# Substitutions in a minibinder against 6-carboxy-5,6,7,8-tetrahydropterin synthase

Target, the Flammeovirgaceae enzyme or a domain of it: MKIFKSYTFEAAHFLPHMPEGHPCRRIHGHSWKMELHFDGELVMPYEWLIDFHEIDTAVDPIYKILDHNFLNEVEGLENPTSEVISIWVWNKVKAKLPALYKVVIFETPEAGSEYLGE

Starting binder, 86 residues: GRELIPERIVDEFEELMKRVYPGAEFLLMFFINPRGEIYEFMLVIPKGVSLEDAKRVAEEFARKHNLEVSVKEGKAILFLRPRRRR

Folding the sequences together gives this model.
């Protein structure tokens, strides 16, 4: 059985090419989407793979780090590409939720990265 | 559907903070939708500026422009976004 859960967070990251040297540097942020994908067998008696609330509890600490933050200042996200963020998320969650098989990070609605571990 | 913030309001806020705290270097970040329209902005408060004083100044500005202010827990970062009705 495969299930997934998604989260939307607001985060700013460094723009490597600023067109003009303004006195106050302006950095852009936007909405990001994170998907966690799980593979496993149904657990009796509830016949679910994992309680969605258990997923939320495991994710909450990393969500609070990512959401409404400047990602470049987060340890391990000094170069916050969707690829790097997906690996960072995997490394924080996989031990808590062993059924995790894929992390997807959307930097925009049209573009993102998938990390399957290793 | 998010309510938007005119760019001039963000510019007015930046000018206010520069006037109230001359010589302070603020890092302004604004969050944009796919059309480049601003729906929220944030300000990193530099060392040497009181977070509580800056929050109070920001709250007065926000009230005048139907915005609300929040603080990221454990950080010197203020966020301004449109005030939700009710």
């Amino acid at each position: 059985m495969k299930i997934f859960k998604s989260y939307t967070f607001e985060a700013a990251h460094f723009l490597p090419h600023m067109p003009e040297g303004h006195p106050c540097r302006r950095i852009h942020g936007h909405s990001w989407k994170m998907e966690l994908h799980f593979d496993g067998e149904l657990v009796m008696p509830y016949e679910w793979l994992i309680d969605f609330h258990e997923i939320d509890t495991a994710v909450d600490p990393i969500y609070k780090i990512l959401d409404h933050n400047f990602l470049n200042e987060v340890e391990g996200l000094e170069n916050p590409t969707s690829e790097v963020i997906s690996i960072w998320v995997w490394n924080k969650v996989k031990a808590k939720l062993p059924a995790l098989y894929k992390v997807v990070i959307f930097e925009t609605p049209e573009a993102g990265s998938e990390y399957l571990g290793e | 559907g998010r309510e938007l913030i005119p760019e001039r309001i963000v510019d007015e806020f930046e000018e206010l903070m520069k006037r109230v705290y001359p010589g302070a270097e603020f890092l302004l970040m604004f969050f944009i939708n796919p059309r480049g329209e601003i729906y929220e902005f944030m300000l990193v408060i530099p060392k040497g500026v009181s977070l509580e004083d800056a929050k109070r100044v920001a709250e007065e500005f926000a009230r005048k422009h139907n915005l609300e202010v929040s603080v990221k827990e454990g950080k010197a970062i203020l966020f301004l976004r449109p005030r939700r009705r009710r």

The site comprised target strand residues E10–A12 and H28–S31, the adjoining C24–I27 segment, and a patch around loop residue H68. Binder strand 1 paired with the backbone of target I27 and G29, while acidic side chains on binder helix 1 met target R26.

No binder was made or assayed; all structures and binding effects were computed. Each step was compared with the best design so far, called the reference.

## Step 1: E14->M

The E14->M variant was predicted to bind more weakly than the starting reference. Binder E14, in helix 1, had rested against target C24 and formed a salt bridge with R26. Methionine cannot pair charges, a possible cause, although the variant had no reliable pose to inspect.

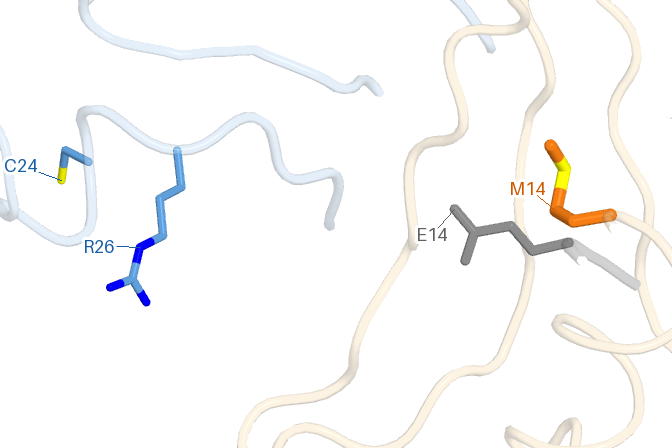
Binder E14->M near target C24 and R26, with the old side chain gray, the new one orange and target residues blue. Here and below, any dashes link polar atoms that lie close in one sampled model; the discussion ignores those that don't recur across predictions.

## Step 2: E14->D/L27->F/F31->V/F79->W

Modelling of E14->D/L27->F/F31->V/F79->W indicated severely impaired binding. On binder strand 1, L27 had touched target R25 and I27, and F31 had covered E10, A11 and G29; binder F79, on strand 4, had met target H68. With E14 also shortened and the complex unresolved, no single cause could be identified.

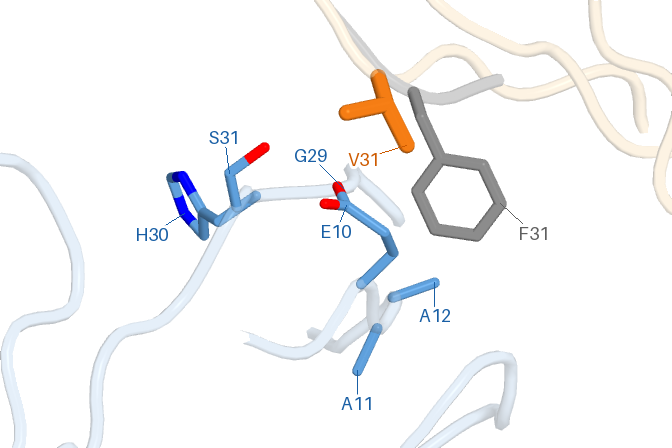
Binder F31->V beside target E10–A12 and G29–S31.

## Step 3: F31->T/F79->L

With F31->T/F79->L, predicted affinity fell sharply. Both binder positions lost rings that had lain against the target. Threonine is short and polar, and may have covered target A11 and G29 poorly, but no dependable pose was available to check this.

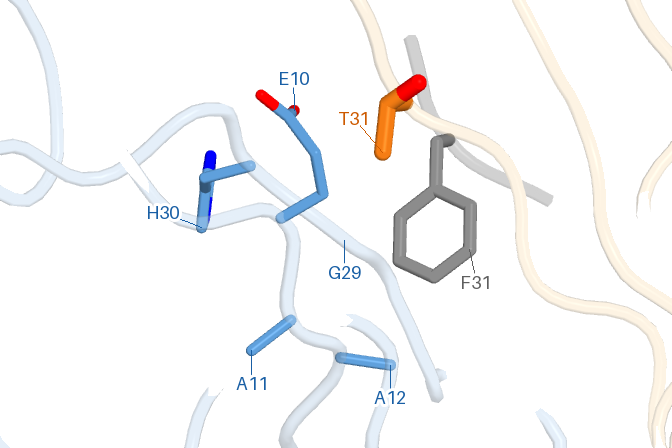
Binder F31->T beside target E10–A12, G29 and H30.

## Step 4: L27->F/F31->Y

The L27->F/F31->Y variant was computed to be a far weaker binder. Both substitutions enlarged strand 1 side chains, one facing target I27 and the other G29. Crowding was plausible, though the model could not place the binder with confidence.

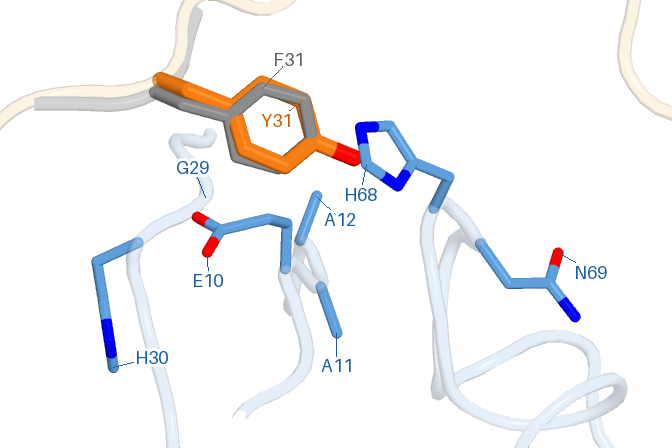
Binder F31->Y with target E10–A12, G29, H30, H68 and N69.

## Step 5: F30->L

For F30->L, the model gave impaired binding. The binder's F30 ring had lain against target R26 and H28, while its backbone hydrogen-bonded to I27 and G29. Leucine may have replaced that packing poorly; its own position remained uncertain.

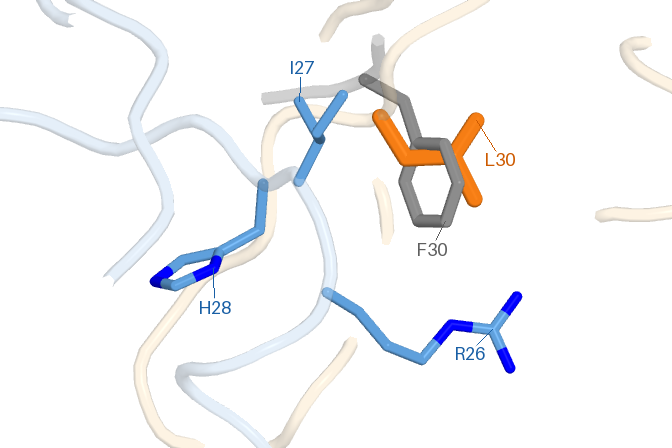
Binder F30->L near target R26–H28.

## Step 6: L28->M/Y39->P

Expected affinity dropped steeply with L28->M/Y39->P, and no credible pose emerged. Binder L28 had contacted target R26 and the I27 backbone. Binder Y39, on strand 2, had hydrogen-bonded to target E10 and S31. Proline lacks both the hydroxyl and a backbone NH, so it may have disrupted these bonds and the strand itself.

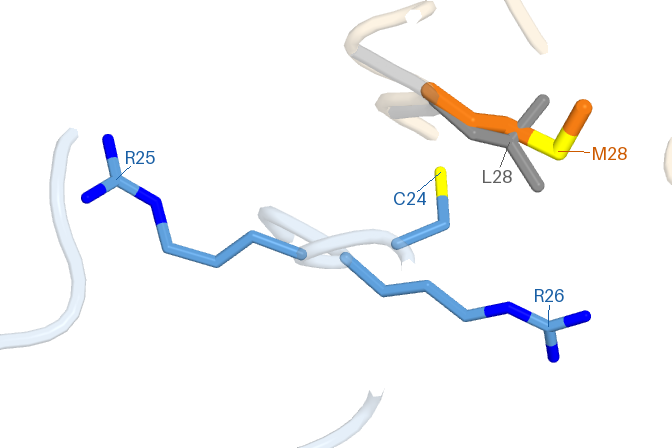
Binder L28->M near target C24–R26, with the variant superimposed on the earlier design's pose.

## Step 7: Y39->Q

Built from the same reference, Y39->Q was predicted to bind much more weakly, with no well-defined complex. Glutamine can form hydrogen bonds, so polarity alone seemed insufficient. Tyrosine's reach toward target S31 and its rigid ring against E10 probably mattered.

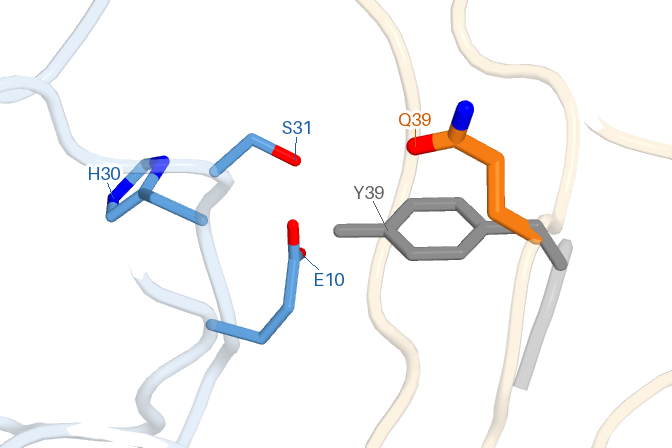
Binder Y39->Q near target E10, H30 and S31.

## Step 8: E14->Q/L28->F

Modelling of E14->Q/L28->F showed impaired binding. Glutamine removed the binder charge paired with target R26, and phenylalanine added bulk beside that same arginine. Without a trustworthy pose, the effects could not be separated.

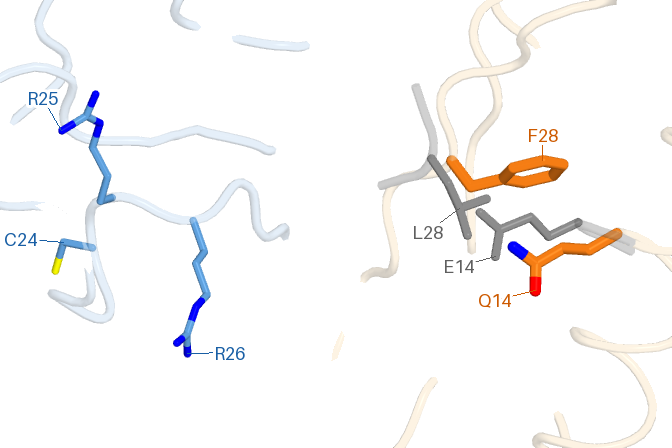
Binder L28->F and E14->Q near target C24–R26.

## Step 9: F31->L/D53->E

With F31->L/D53->E, predicted affinity rose, and the variant became the reference. Binder L31 kept contact with target E10 and G29 but not A11, and binder L27 lost target R25. Position 53, in binder helix 2, made no lasting target contact in either form. Leucine may have fitted better against the target strands, although its effect was not isolated.

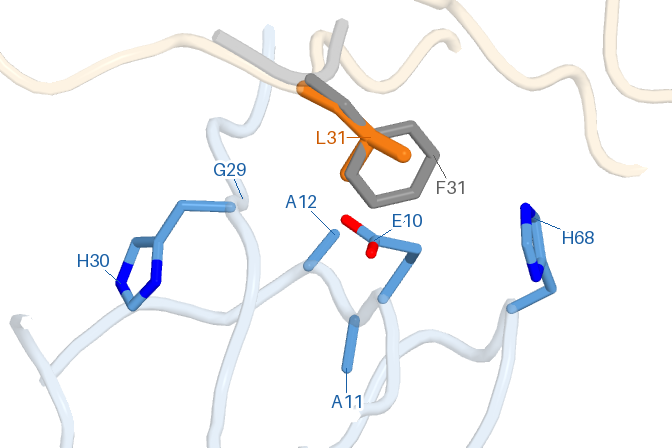
Binder F31->L with target E10–A12, G29, H30 and H68.

## Step 10: L27->I/F30->D/E40->Y/M42->A

The L27->I/F30->D/E40->Y/M42->A variant was computed to bind far more weakly. Binder D30 gained a salt bridge to target R26, but binder I27 no longer reached target F70. On strand 2, Y40 leaned on target H68 without the former hydrogen bond, and A42 lost H68 altogether. These losses may have outweighed the new charge pair.

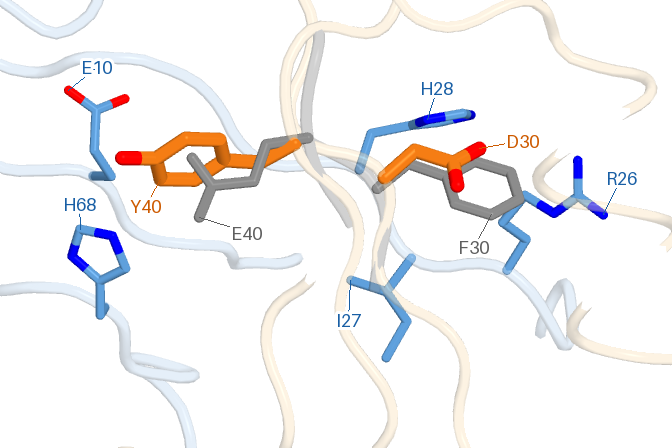
Binder F30->D and E40->Y with target E10, R26–H28 and H68.

## Step 11: V44->K

For V44->K, the model gave improved binding. Valine, on binder strand 2, had made no persistent target contact. The longer, positively charged lysine lay against target helix residue E73 and formed a salt bridge with it, the likely source of the gain. K44 was carried forward in the new reference.

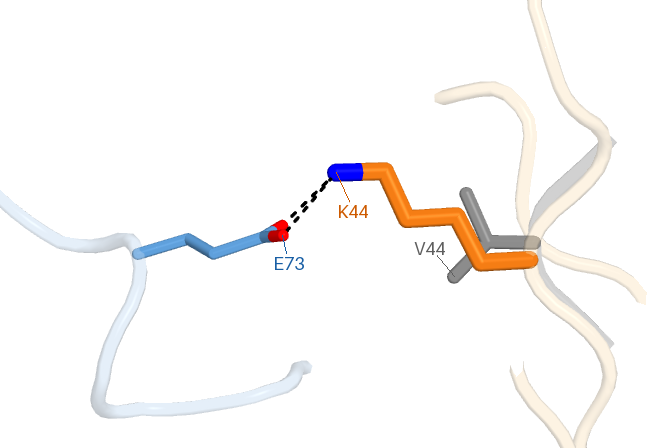
Binder V44->K beside target E73.

## Step 12: Y21->F/F30->L/L31->F/N33->D

Predicted affinity fell markedly with Y21->F/F30->L/L31->F/N33->D. Binder L30 kept its backbone hydrogen bonds but lost the packing against target R26 and H28. F31 added contacts with target A11 and A12, apparently without compensating. Binder loop positions 21 and 33 had no regular target contact before or after.

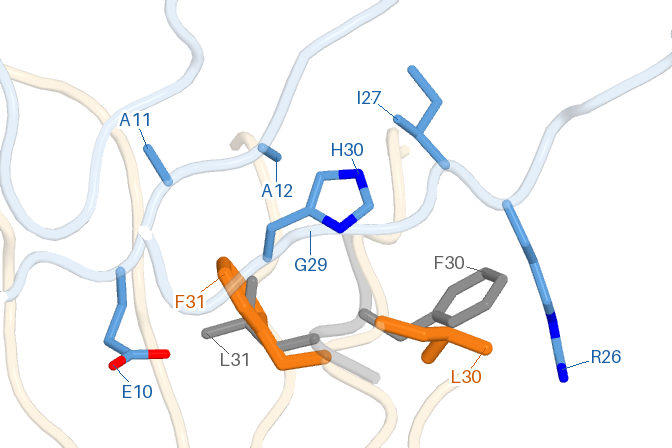
Binder L31->F and F30->L with target E10–A12, R26, I27, G29 and H30.

## Step 13: L31->M/M42->P

The L31->M/M42->P variant was expected to be much the weaker binder. Binder M31 additionally reached target A11 and H30, whereas P42 lost target H68. Proline may also have distorted strand 2, which carried binder Y39, E40 and K44.

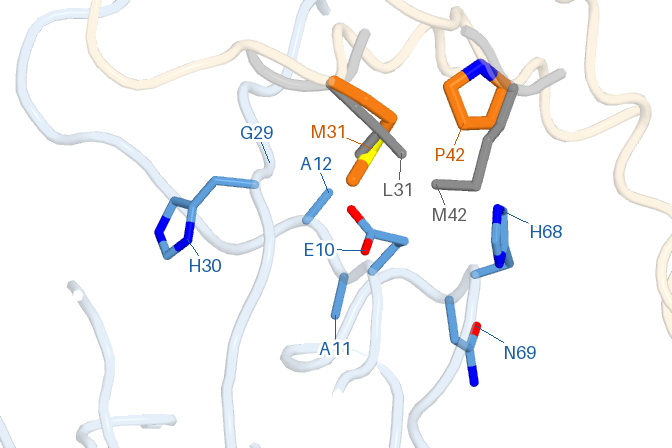
Binder L31->M and M42->P with target E10–A12, G29, H30, H68 and N69.

## Step 14: Y21->F/F30->Q/I32->N/S70->G

Modelling of Y21->F/F30->Q/I32->N/S70->G indicated improved binding, and all four substitutions entered the reference. Binder Q30 and N32 kept backbone hydrogen bonds to target G29, but position 30 lost R26, I27 and H28, and position 32 lost H28. Binder F21 and G70 had no stable target contact.

Elsewhere, binder P34 gained target P109 and binder Y39 gained H30, while binder K72 left N69. A small shift in seating may have helped, but the contacts did not single out a substitution.

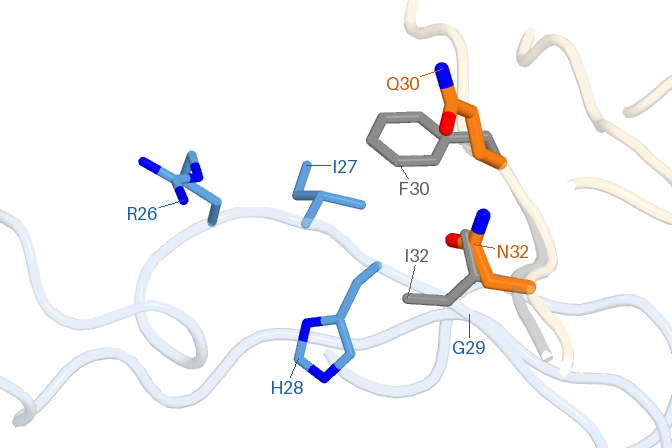
Binder F30->Q and I32->N near target R26–G29.

## Step 15: L27->I/L31->A

With L27->I/L31->A, computed affinity dropped greatly and the pose became unreliable. Binder L27 had packed against target I27 and F70, and L31 against G29. Isoleucine had already missed F70 in step 10, and alanine may have left a gap over G29.

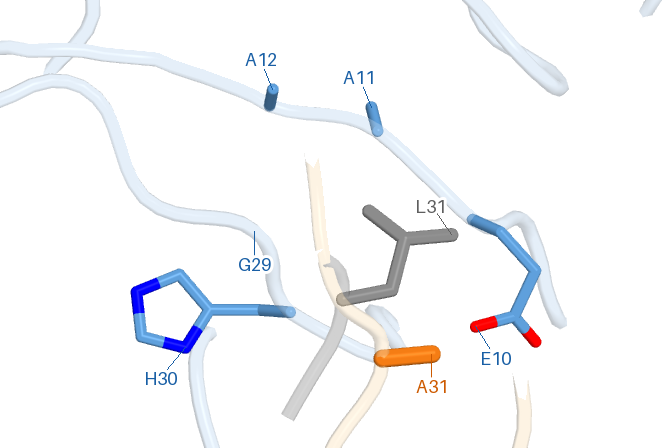
Binder L31->A beside target E10–A12, G29 and H30.

## Step 16: N32->I/Y39->L

The N32->I/Y39->L variant was predicted to bind more weakly. Binder I32 retained the backbone bond to target G29, but L39 only grazed S31, losing tyrosine's hydrogen bonds and its packing against E10 and H30. Binder P34 left target P109, and binder E40 lay close to the like-charged target E10. New contacts from binder L31 to A12 and K72 to N69 seemingly did not make up the difference.

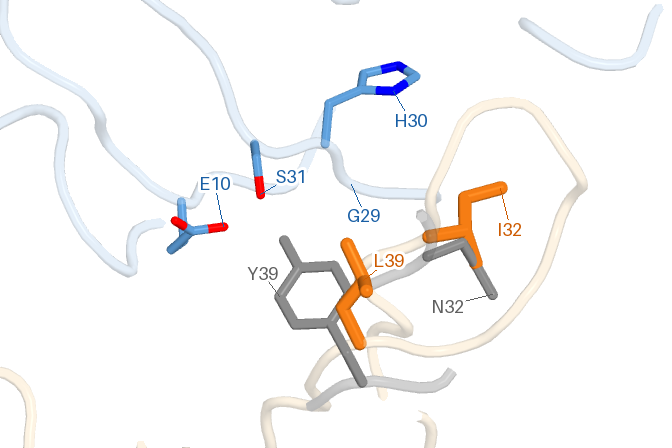
Binder Y39->L and N32->I with target E10 and G29–S31.

## Step 17: Q30->E/E40->N/K75->R/F79->T

For Q30->E/E40->N/K75->R/F79->T, the model gave strongly impaired binding. Binder E30 gained a salt bridge to target R26 and hydrogen bonds to I27 and H28, and binder loop residue R75 settled against target N69. T79 still touched target H68, but N40 lost its hydrogen bond there. As in step 10, a weakened hold on H68 may have outweighed gains near R26.

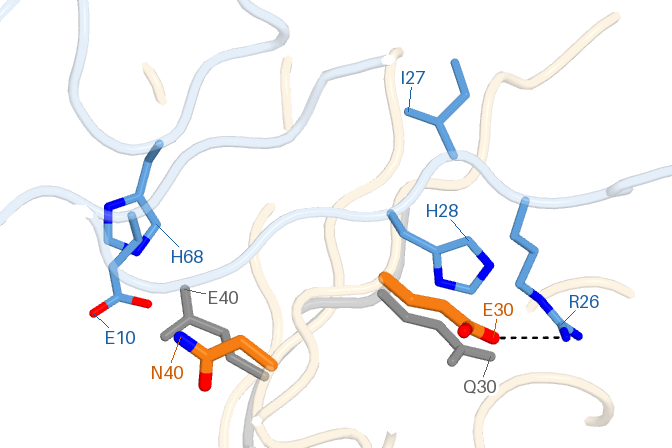
Binder Q30->E and E40->N with target E10, R26–H28 and H68.

## Step 18: Q30->L/L31->F

Predicted affinity fell with Q30->L/L31->F. Binder L30 kept its backbone bond to target G29, and F31 spread across E10–A12, G29 and H30. However, binder N32 lost its bond to G29, P34 lost P109, and Y39 no longer packed against E10, which binder E40 now approached. The larger ring may have displaced neighbouring contacts.

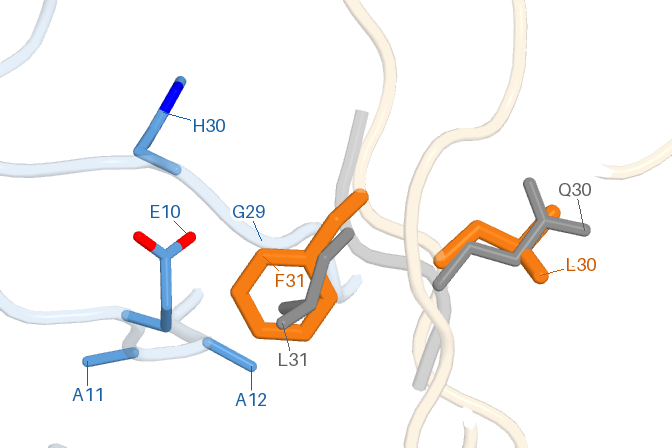
Binder L31->F and Q30->L with target E10–A12, G29 and H30.

## The resulting design

The best design came from step 14 and carried Y21->F/F30->Q/F31->L/I32->N/V44->K/D53->E/S70->G. It had a confidently modelled interface and was predicted to bind far better than the starting binder.

Final sequence: GRELIPERIVDEFEELMKRVFPGAEFLLMQLNNPRGEIYEFMLKIPKGVSLEEAKRVAEEFARKHNLEVGVKEGKAILFLRPRRRR

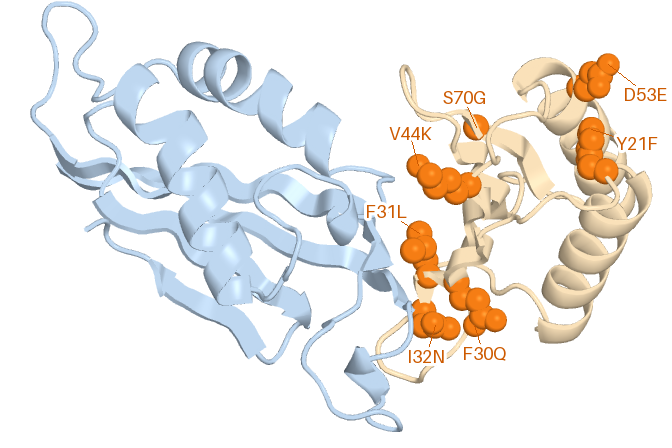
The final complex, with the target pale blue, the binder pale orange and side chains differing from the start as orange spheres.

## What the predictions favored

The predictions favored a binder strand whose positions 30 and 32 hydrogen-bonded through the backbone to target G29; both accommodated polar amide side chains. Nonpolar L27 and M29 covered target I27 and F70. Leucine was the preferred residue at binder position 31, where larger and smaller alternatives all fared worse, though always alongside other substitutions.

Single substitutions supported tyrosine at binder position 39, facing target E10 and S31, and lysine at 44, paired with E73. Binder R2 also engaged E10 and S31. Around target H68, the favored arrangement was a hydrogen-bonding glutamate at binder position 40, with M42, K72 and F79 packed alongside.

The modelled results argued against proline in strand 2, replacing Y39, and trading H68 contacts for a salt bridge to R26. Additional contacts at one position did not reliably improve predicted binding when others were lost.